User: The target is the CDI immunity protein domain-containing protein from Xanthomonas.

Target sequence: MDYLYGQPYDFSDKRWILKGYFDIIHSQGSLIEAASLLVKKWGFSTDGAYCRFPDENSLFEEDRFIGVEFCLDNFFTEDSVLIVSEREFFEFLAKSLEIYDRLHPSESAKVFPIIDQARIMQEISN

Starting binder: MLKKVIEKVEKVIKFFFKRVKKLKEYVKKNPDVSPATIIKLFKKIVRVARKKMKNVPQFWRNLQ

The two are predicted to dock like this:
């Protein structure tokens, strides 16, 4: 069982990109590492996907967005890209970790502090 | 600390070369593919690699 959410995704719901991102990093054994960075608003990327935060000072306009950007890169077609609010980002981060905890309860001590921080950040974010 | 930063850089480099390899194999299998399509795919690989590289935290030691 390599997925938190699992396919098939509802592609009519734009949030499928969020589910895909967290499923990919979970399948690679990277979820706790990624979450420890993401909760601090530090992006995390892997083969096939990234989550990143804006850089207002970038030379590239596409780096100067508002929110949190998720991408599932595709070889033959356009990438699947979604920008969400920080509130929605922290909500989804917390939910993903809660699912992870249910799947891997022996790791709860590592996961709970990150969930707590994500829920705090969710509450104070727009 | 430096090992973690180098490791993240290596992952982006590995992604880049993996996609370039896939592009080469695609061209070999599809001799009718247009040069414009090849350039478009390569530009996309470069653009995505650049965006992944923005995640390598250059100041992570100041916050760790």
């Amino acid at each position: 069982m390599d997925y938190l959410y699992g396919q098939p995704y509802d592609f009519s719901d734009k949030r499928w990109i969020l589910k895909g991102y967290f499923d990919i990093i979970h399948s690679q054994g990277s979820l706790i590492e990624a979450a420890s960075l993401l909760v601090k608003k530090w992006g995390f990327s892997t083969d096939g996907a990234y989550c990143r935060f804006p850089d207002e000072n970038s030379l590239f306009e596409e780096d100067r967005f508002i929110g949190v950007e998720f991408c599932l890169d595709n070889f033959f077609t356009e990438d699947s890209v979604l920008i969400v609010s920080e509130r929605e980002f922290f909500e989804f981060l917390a939910k993903s970790l809660e699912i992870y905890d249910r799947l891997h309860p022996s790791e709860s001590a590592k996961v709970f502090p990150i969930i707590d921080q994500a829920r705090i950040m969710q509450e104070i974010s727009n | 600390m430096l090992k973690k930063v180098i490791e993240k850089v290596e992952k982006v480099i590995k992604f880049f070369f993996k996609r370039v390899k896939k592009l080469k194999e695609y061209v070999k299998k599809n001799p009718d593919v247009s040069p414009a399509t090849i350039i478009k795919l390569f530009k996309k690989i470069v653009r995505v690699a650049r965006k992944k590289m923005k995640n390598v935290p250059q100041f992570w030691r100041n916050l760790q």

Every structure and binding effect discussed here is a computed prediction rather than a measurement.

The first candidate is K8Q/F15K/K29E. In the starting binder, K8 grazes target L37 and F44, F15 rests against target D47 and D73, and K29 has no lasting contact. Claim: this candidate binds better. Agree or disagree?

Model: Disagree; it is predicted to bind worse. Q8 and E29 stay clear of the target. K15 forms a salt bridge with target D47 but leaves D73, while binder K18 and R19 lose their bridges to D47. The new lysine may simply displace existing partners.

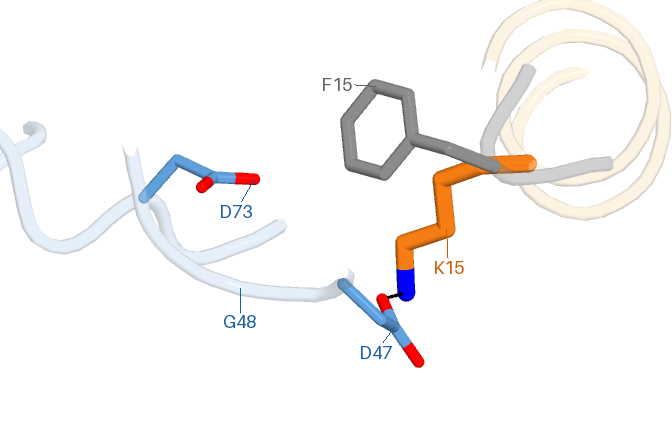
F15K beside target D47 and D73, with the old side chain gray, the new one orange and target residues blue. Throughout, dashed lines are the polar contacts of just the one model drawn; the discussion ignores those that don't recur across predictions.

User: In the binder, K22 lies against target F75, and W60 has no stable contact. K52 touches target S45 and Y50, hydrogen-bonds to the T46 and A49 backbone, and pairs with D73. Does K22M/K52R/W60V strengthen binding?

Model: No, predicted binding weakens sharply. M22 still meets target F75, and V60 makes no contact. R52 keeps the lysine's partners except A49, but binder F15 loses target D47 and D73. Arginine may be too bulky here, though the changes aren't tested separately.

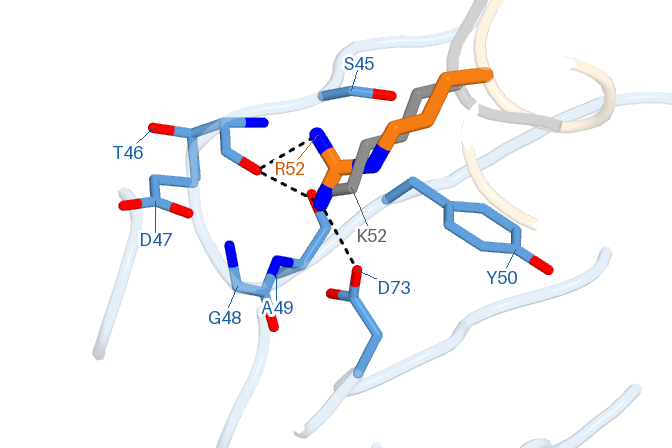
K52R with target S45, T46, A49, Y50 and D73.

User: Binder V48 touches target D73. K51 lies along target Y50 and R52 and forms a salt bridge with E62, while N55 touches target G43 and bonds to the C51 backbone. I'm worried V48A/K51W/N55L might wreck binding. Should I be?

Model: Yes, binding is predicted to worsen greatly, and the binder can't be placed reliably. Losing a charge pair and a hydrogen-bonding side chain together could explain that.

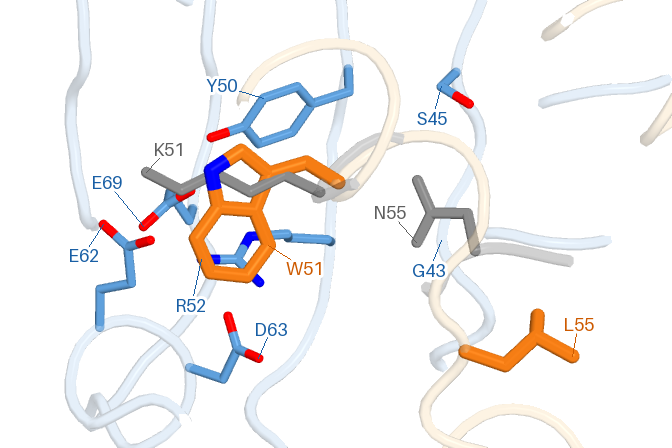
K51W and N55L laid onto the parent's pose, near target G43, Y50, R52 and E62.

User: F15V/K51E alters the binder's ring against target D47 and D73 and its lysine paired with target E62. Which way does binding move?

Model: Steeply downward in the prediction, with no trustworthy binding position. Glutamate would probably repel target E62, and valine would cover less surface than the ring.

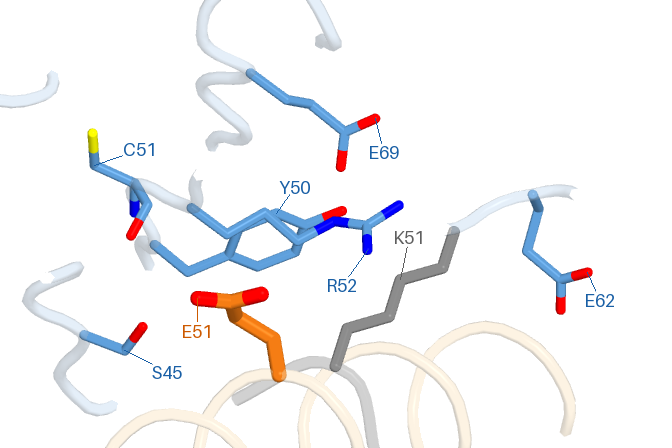
K51E with target Y50, R52 and E62.

User: Binder K24 makes no consistent contact, and L41 leans on target F75. Is K24A/L41K an improvement over the parent?

Model: Yes, a predicted improvement, and it becomes the parent. A24 stays off the target, while K41 still lies against F75. Binder Y26 shifts from target F76 to F75, and binder K44 adds a bond to the target's T77 backbone. Lysine probably suits this acidic loop because its carbon chain can cover a ring while its tip supplies positive charge, although K24A may contribute too.

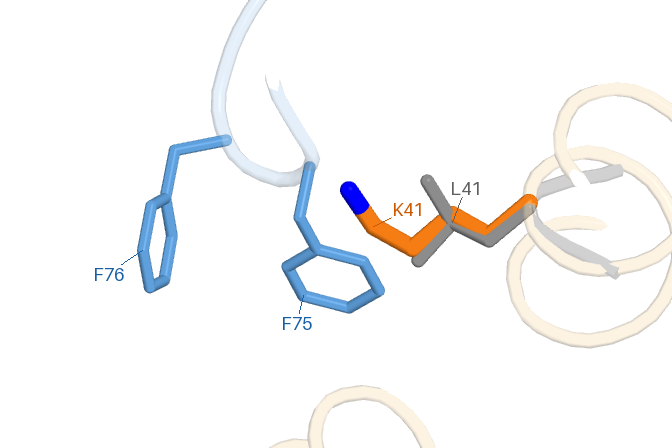
L41K beside target F75 and F76.

User: Next is K44Y/R47F/R50K. Binder K44 bonds to the backbone of target N74 and T77 and pairs with D79. R47 brushes target E62, and R50 touches target F60 and bridges to E62 and D63. Claim: this beats the parent. Agree or disagree?

Model: Disagree; it is predicted to bind far worse, with no dependable placement. Removing two positive charges facing acidic residues is a likely cause, and lysine may not reproduce R50's bridges.

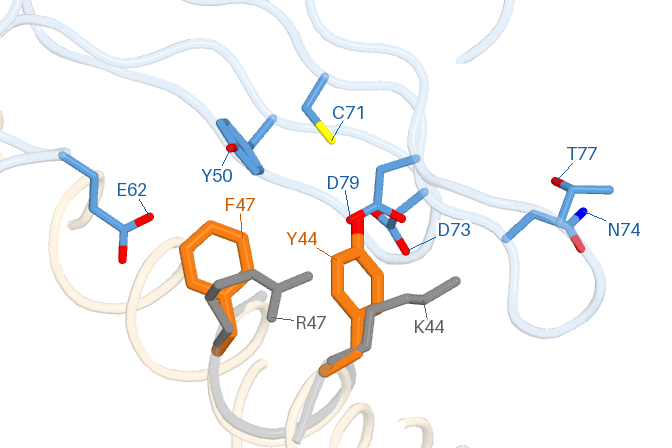
K44Y and R47F laid onto the parent's pose, near target E62, N74, T77 and D79.

User: Binder K8 only skims target L37 and F44, while L23 sits against target F75. Does K8R/L23R bring stronger binding?

Model: No, modelled binding weakens greatly. R8 bonds to the target's G43 backbone and R23 still touches F75, while binder F15 loses target D73. The contacts don't explain so large a drop, though position 23 may tolerate charge poorly.

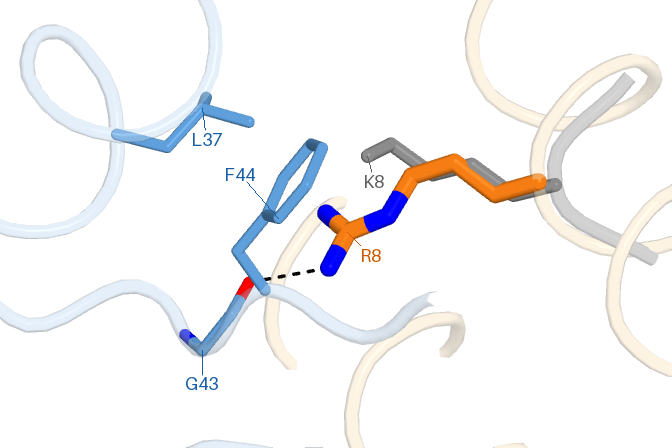
K8R with target L37, G43 and F44.

User: L23F/V48R replaces the binder's leucine on target F75 and its valine on target D73. Should I worry about binding?

Model: Yes, it is predicted to worsen. F23 keeps target F75, and R48 touches target C71 and D73 and forms a salt bridge with D79. The added contacts don't account for the loss; perhaps the larger side chains fit less comfortably.

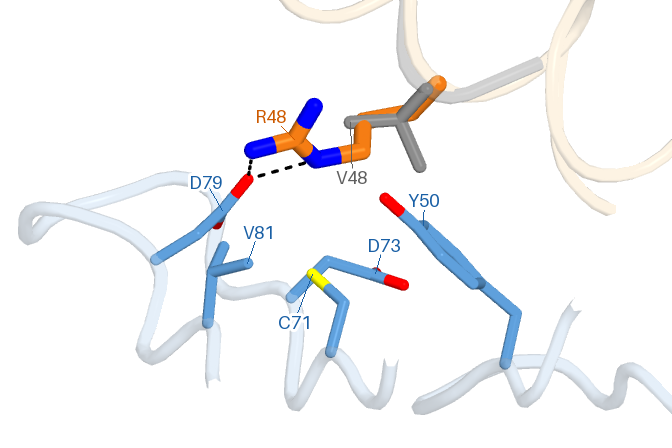
V48R with target C71, D73 and D79.

User: Binder R19 bridges to target D47 and D73 and touches F75, K51 pairs with target E62, and F59 rests on target L37 and W42. In which direction does R19V/K51Q/F59T take binding?

Model: Far downward, by prediction, and the binder's position becomes uncertain. The changes remove two positive side chains and a hydrophobic ring. Tryptophan, glutamate and glutamine at 51 all accompany this result, suggesting the lysine matters, though none is tested alone.

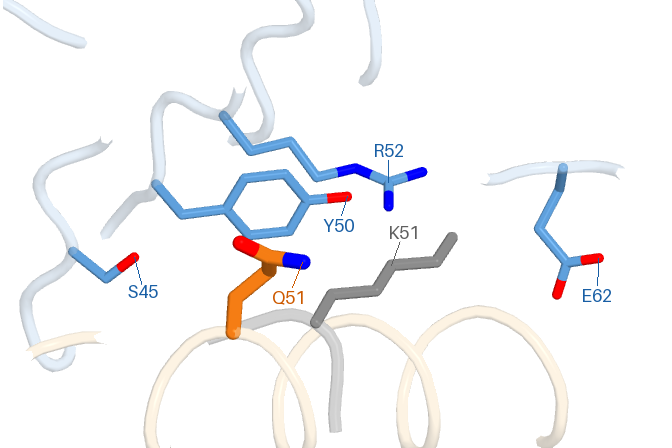
K51Q with target Y50, R52 and E62.

User: Binder K54 touches target D55 and forms a salt bridge with it. Is K54N an improvement?

Model: Yes, predicted binding improves, making this the new parent. N54 settles against target R52 and F53 and hydrogen-bonds to the F53 backbone. Binder M1 and V5 also reach target W42. A neutral polar side chain probably sits more easily beside the positive R52, and this single change outweighs the lost bridge.

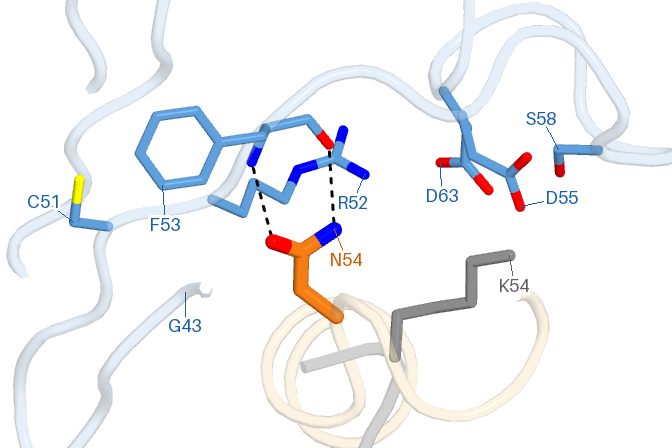
K54N with target R52, F53 and D55.

User: Binder K41 lies on target F75, and V48 on target D73. Claim: K41F/V48R binds better than the parent. Agree or disagree?

Model: Disagree; the prediction is worse. F41 moves to target F76. R48 pairs with target D79 and bonds to the N74 and T77 backbone, while binder K44 loses N74 and binder R19 loses its bridge to target D73. Both V48R candidates decline, so arginine may intrude on a site K44 already serves.

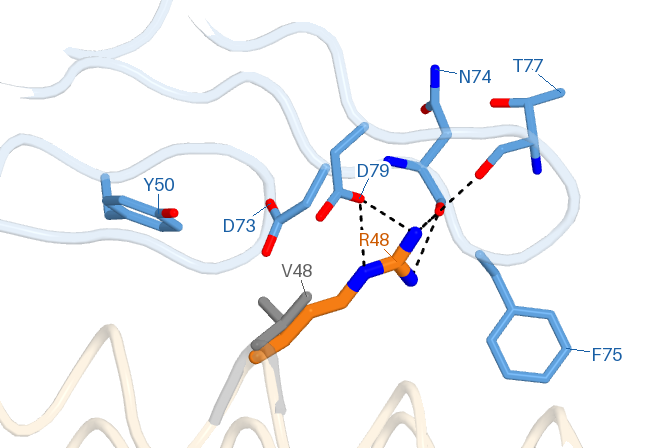
V48R with target D73, N74, T77 and D79.

User: In this parent, binder K8 bonds to the target's G43 backbone, K43 has no persistent contact, and P57 just brushes target D55. Does K8F/K43E/P57I strengthen binding?

Model: Yes, stronger binding is predicted, and all three changes carry forward. F8 rests on target L37, while E43 and I57 stay off the target. Binder N54 gains a hydrogen bond to target D55, though binder M1 and V5 leave target W42. The ring may supply useful hydrophobic contact, and removing proline may steady the second helix, but their contributions can't be separated.

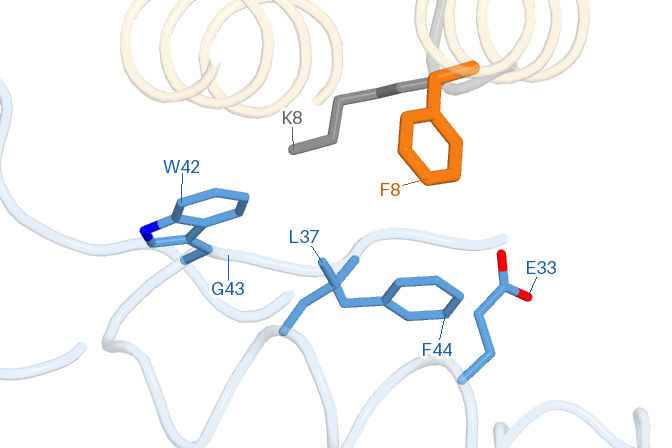
K8F with target L37, W42, G43 and F44.

User: Binder N55 touches target G43 and bonds to S45 and the C51 backbone. Q58 touches target D55 and bonds to the F53 backbone. Could N55E/Q58Y wreck binding?

Model: Yes, a large loss is predicted. E55 keeps only target S45, while Y58 retains the F53 bond and lies against target W42, G43 and F53. Glutamate lacks asparagine's hydrogen-bond-donating amide, which may explain losing C51, and it adds negative charge against an acidic target.

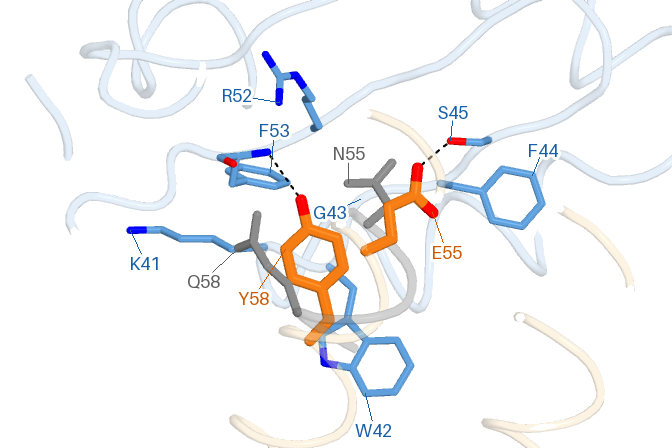
N55E and Q58Y with target W42, G43, S45 and F53.

User: Binder N54 now hydrogen-bonds to target R52 and D55. Which way does N54H move binding?

Model: Neither way appreciably in the prediction, so the parent stays. H54 keeps both bonds and touches target D63, while binder Q58 loses its bond to target F53. Histidine seems able to fill the same neutral, polar role.

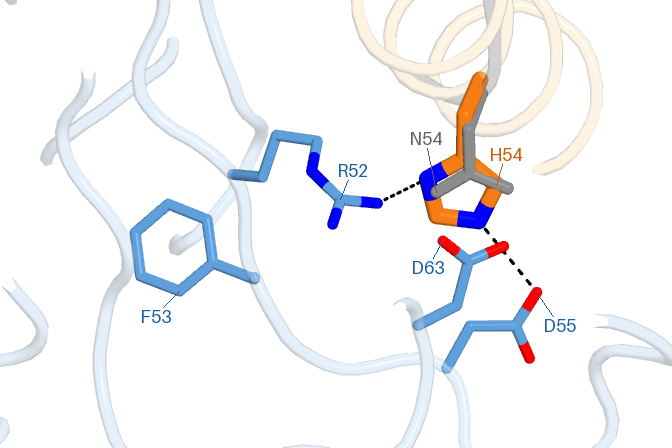
N54H with target R52, D55 and D63.

User: Binder F8 sits on target L37, and K22 on target F75. Is F8Y/K22R an improvement?

Model: No, it is predicted to be on par, and the parent is kept. Y8 retains target L37, reaches F44 and hydrogen-bonds to E33, while R22 stays on target F75. The new bond may merely replace one with water.

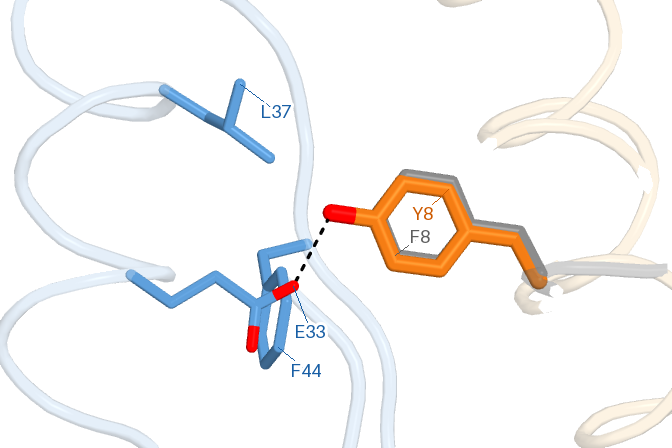
F8Y with target E33, L37 and F44.

User: Binder K11 has no steady partner, L23 touches target F75, and K44 holds target N74, T77 and D79. Claim: K11E/L23M/K44E binds better. Agree or disagree?

Model: Disagree; weaker binding is expected. E11 makes no contact, and M23 touches target F75 and F76. E44 loses the backbone bonds and puts a negative charge near target D79, the likeliest source of the decline.

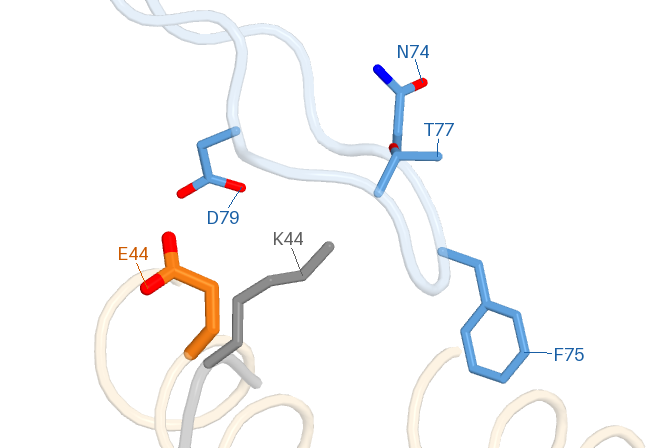
K44E with target N74, T77 and D79.

User: Binder F15 covers target D47 and D73, K22 touches target F75, and K40 pairs with target E78. Does F15W/K22L/K40R bring stronger binding?

Model: No, predicted binding roughly matches the parent's. W15 keeps both aspartates and hydrogen-bonds to target D73, and L22 stays on target F75. R40 loses target E78, and binder R19 loses its bridge to target D47. The gains and losses may cancel.

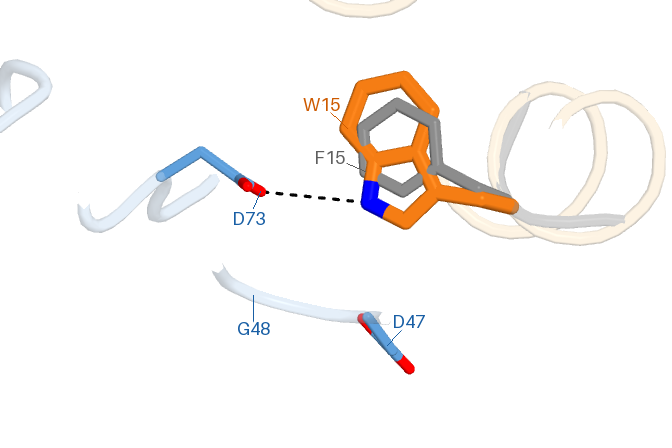
F15W with target D47 and D73.

User: Which design comes out best, and what does this target want?

Model: The best carries K8F/K24A/L41K/K43E/K54N/P57I. It is predicted to bind far better than the start, with a confidently modelled interface.

Final binder: MLKKVIEFVEKVIKFFFKRVKKLAEYVKKNPDVSPATIIKKFEKIVRVARKKMNNVIQFWRNLQ

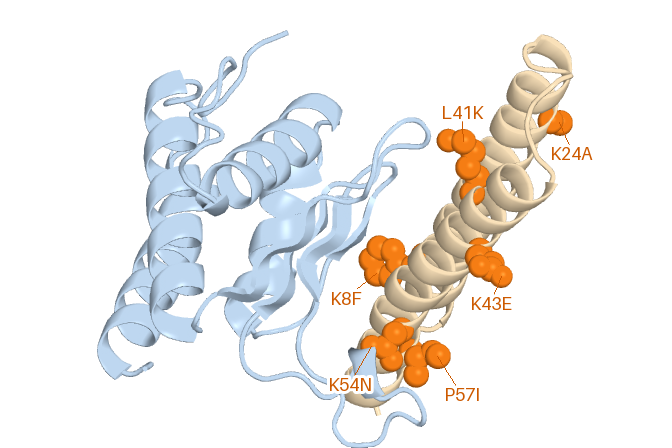
The final complex, with the target pale blue, the binder pale orange and side chains that differ from the start as orange spheres.

The predictions favor positive side chains facing the target's acidic residues: binder K18 and R19 at D47, R19 and K52 at D73, K44 at D79, and R50 and K51 at E62. They also favor covering target F75 with binder L23, Y26, I45 and the carbon chain of K41, while position 22 accepts lysine, arginine or leucine.

Aromatic rings appear to suit binder position 8 on target L37, position 15 over target D47 and D73, and position 59 on target L37 and W42. Near target R52, F53 and D55, the predictions prefer a neutral polar residue, asparagine or histidine, at binder 54, alongside the backbone-bonding amides of N55 and Q58.

They disfavor glutamate at binder 44, 51 or 55, arginine at 23, 48 or 52, and giving up the ring at 15. Those cautions come from combined changes, so they are less certain than the preference at 54. Extra salt bridges alone don't ensure better predicted binding, especially when they displace existing partners.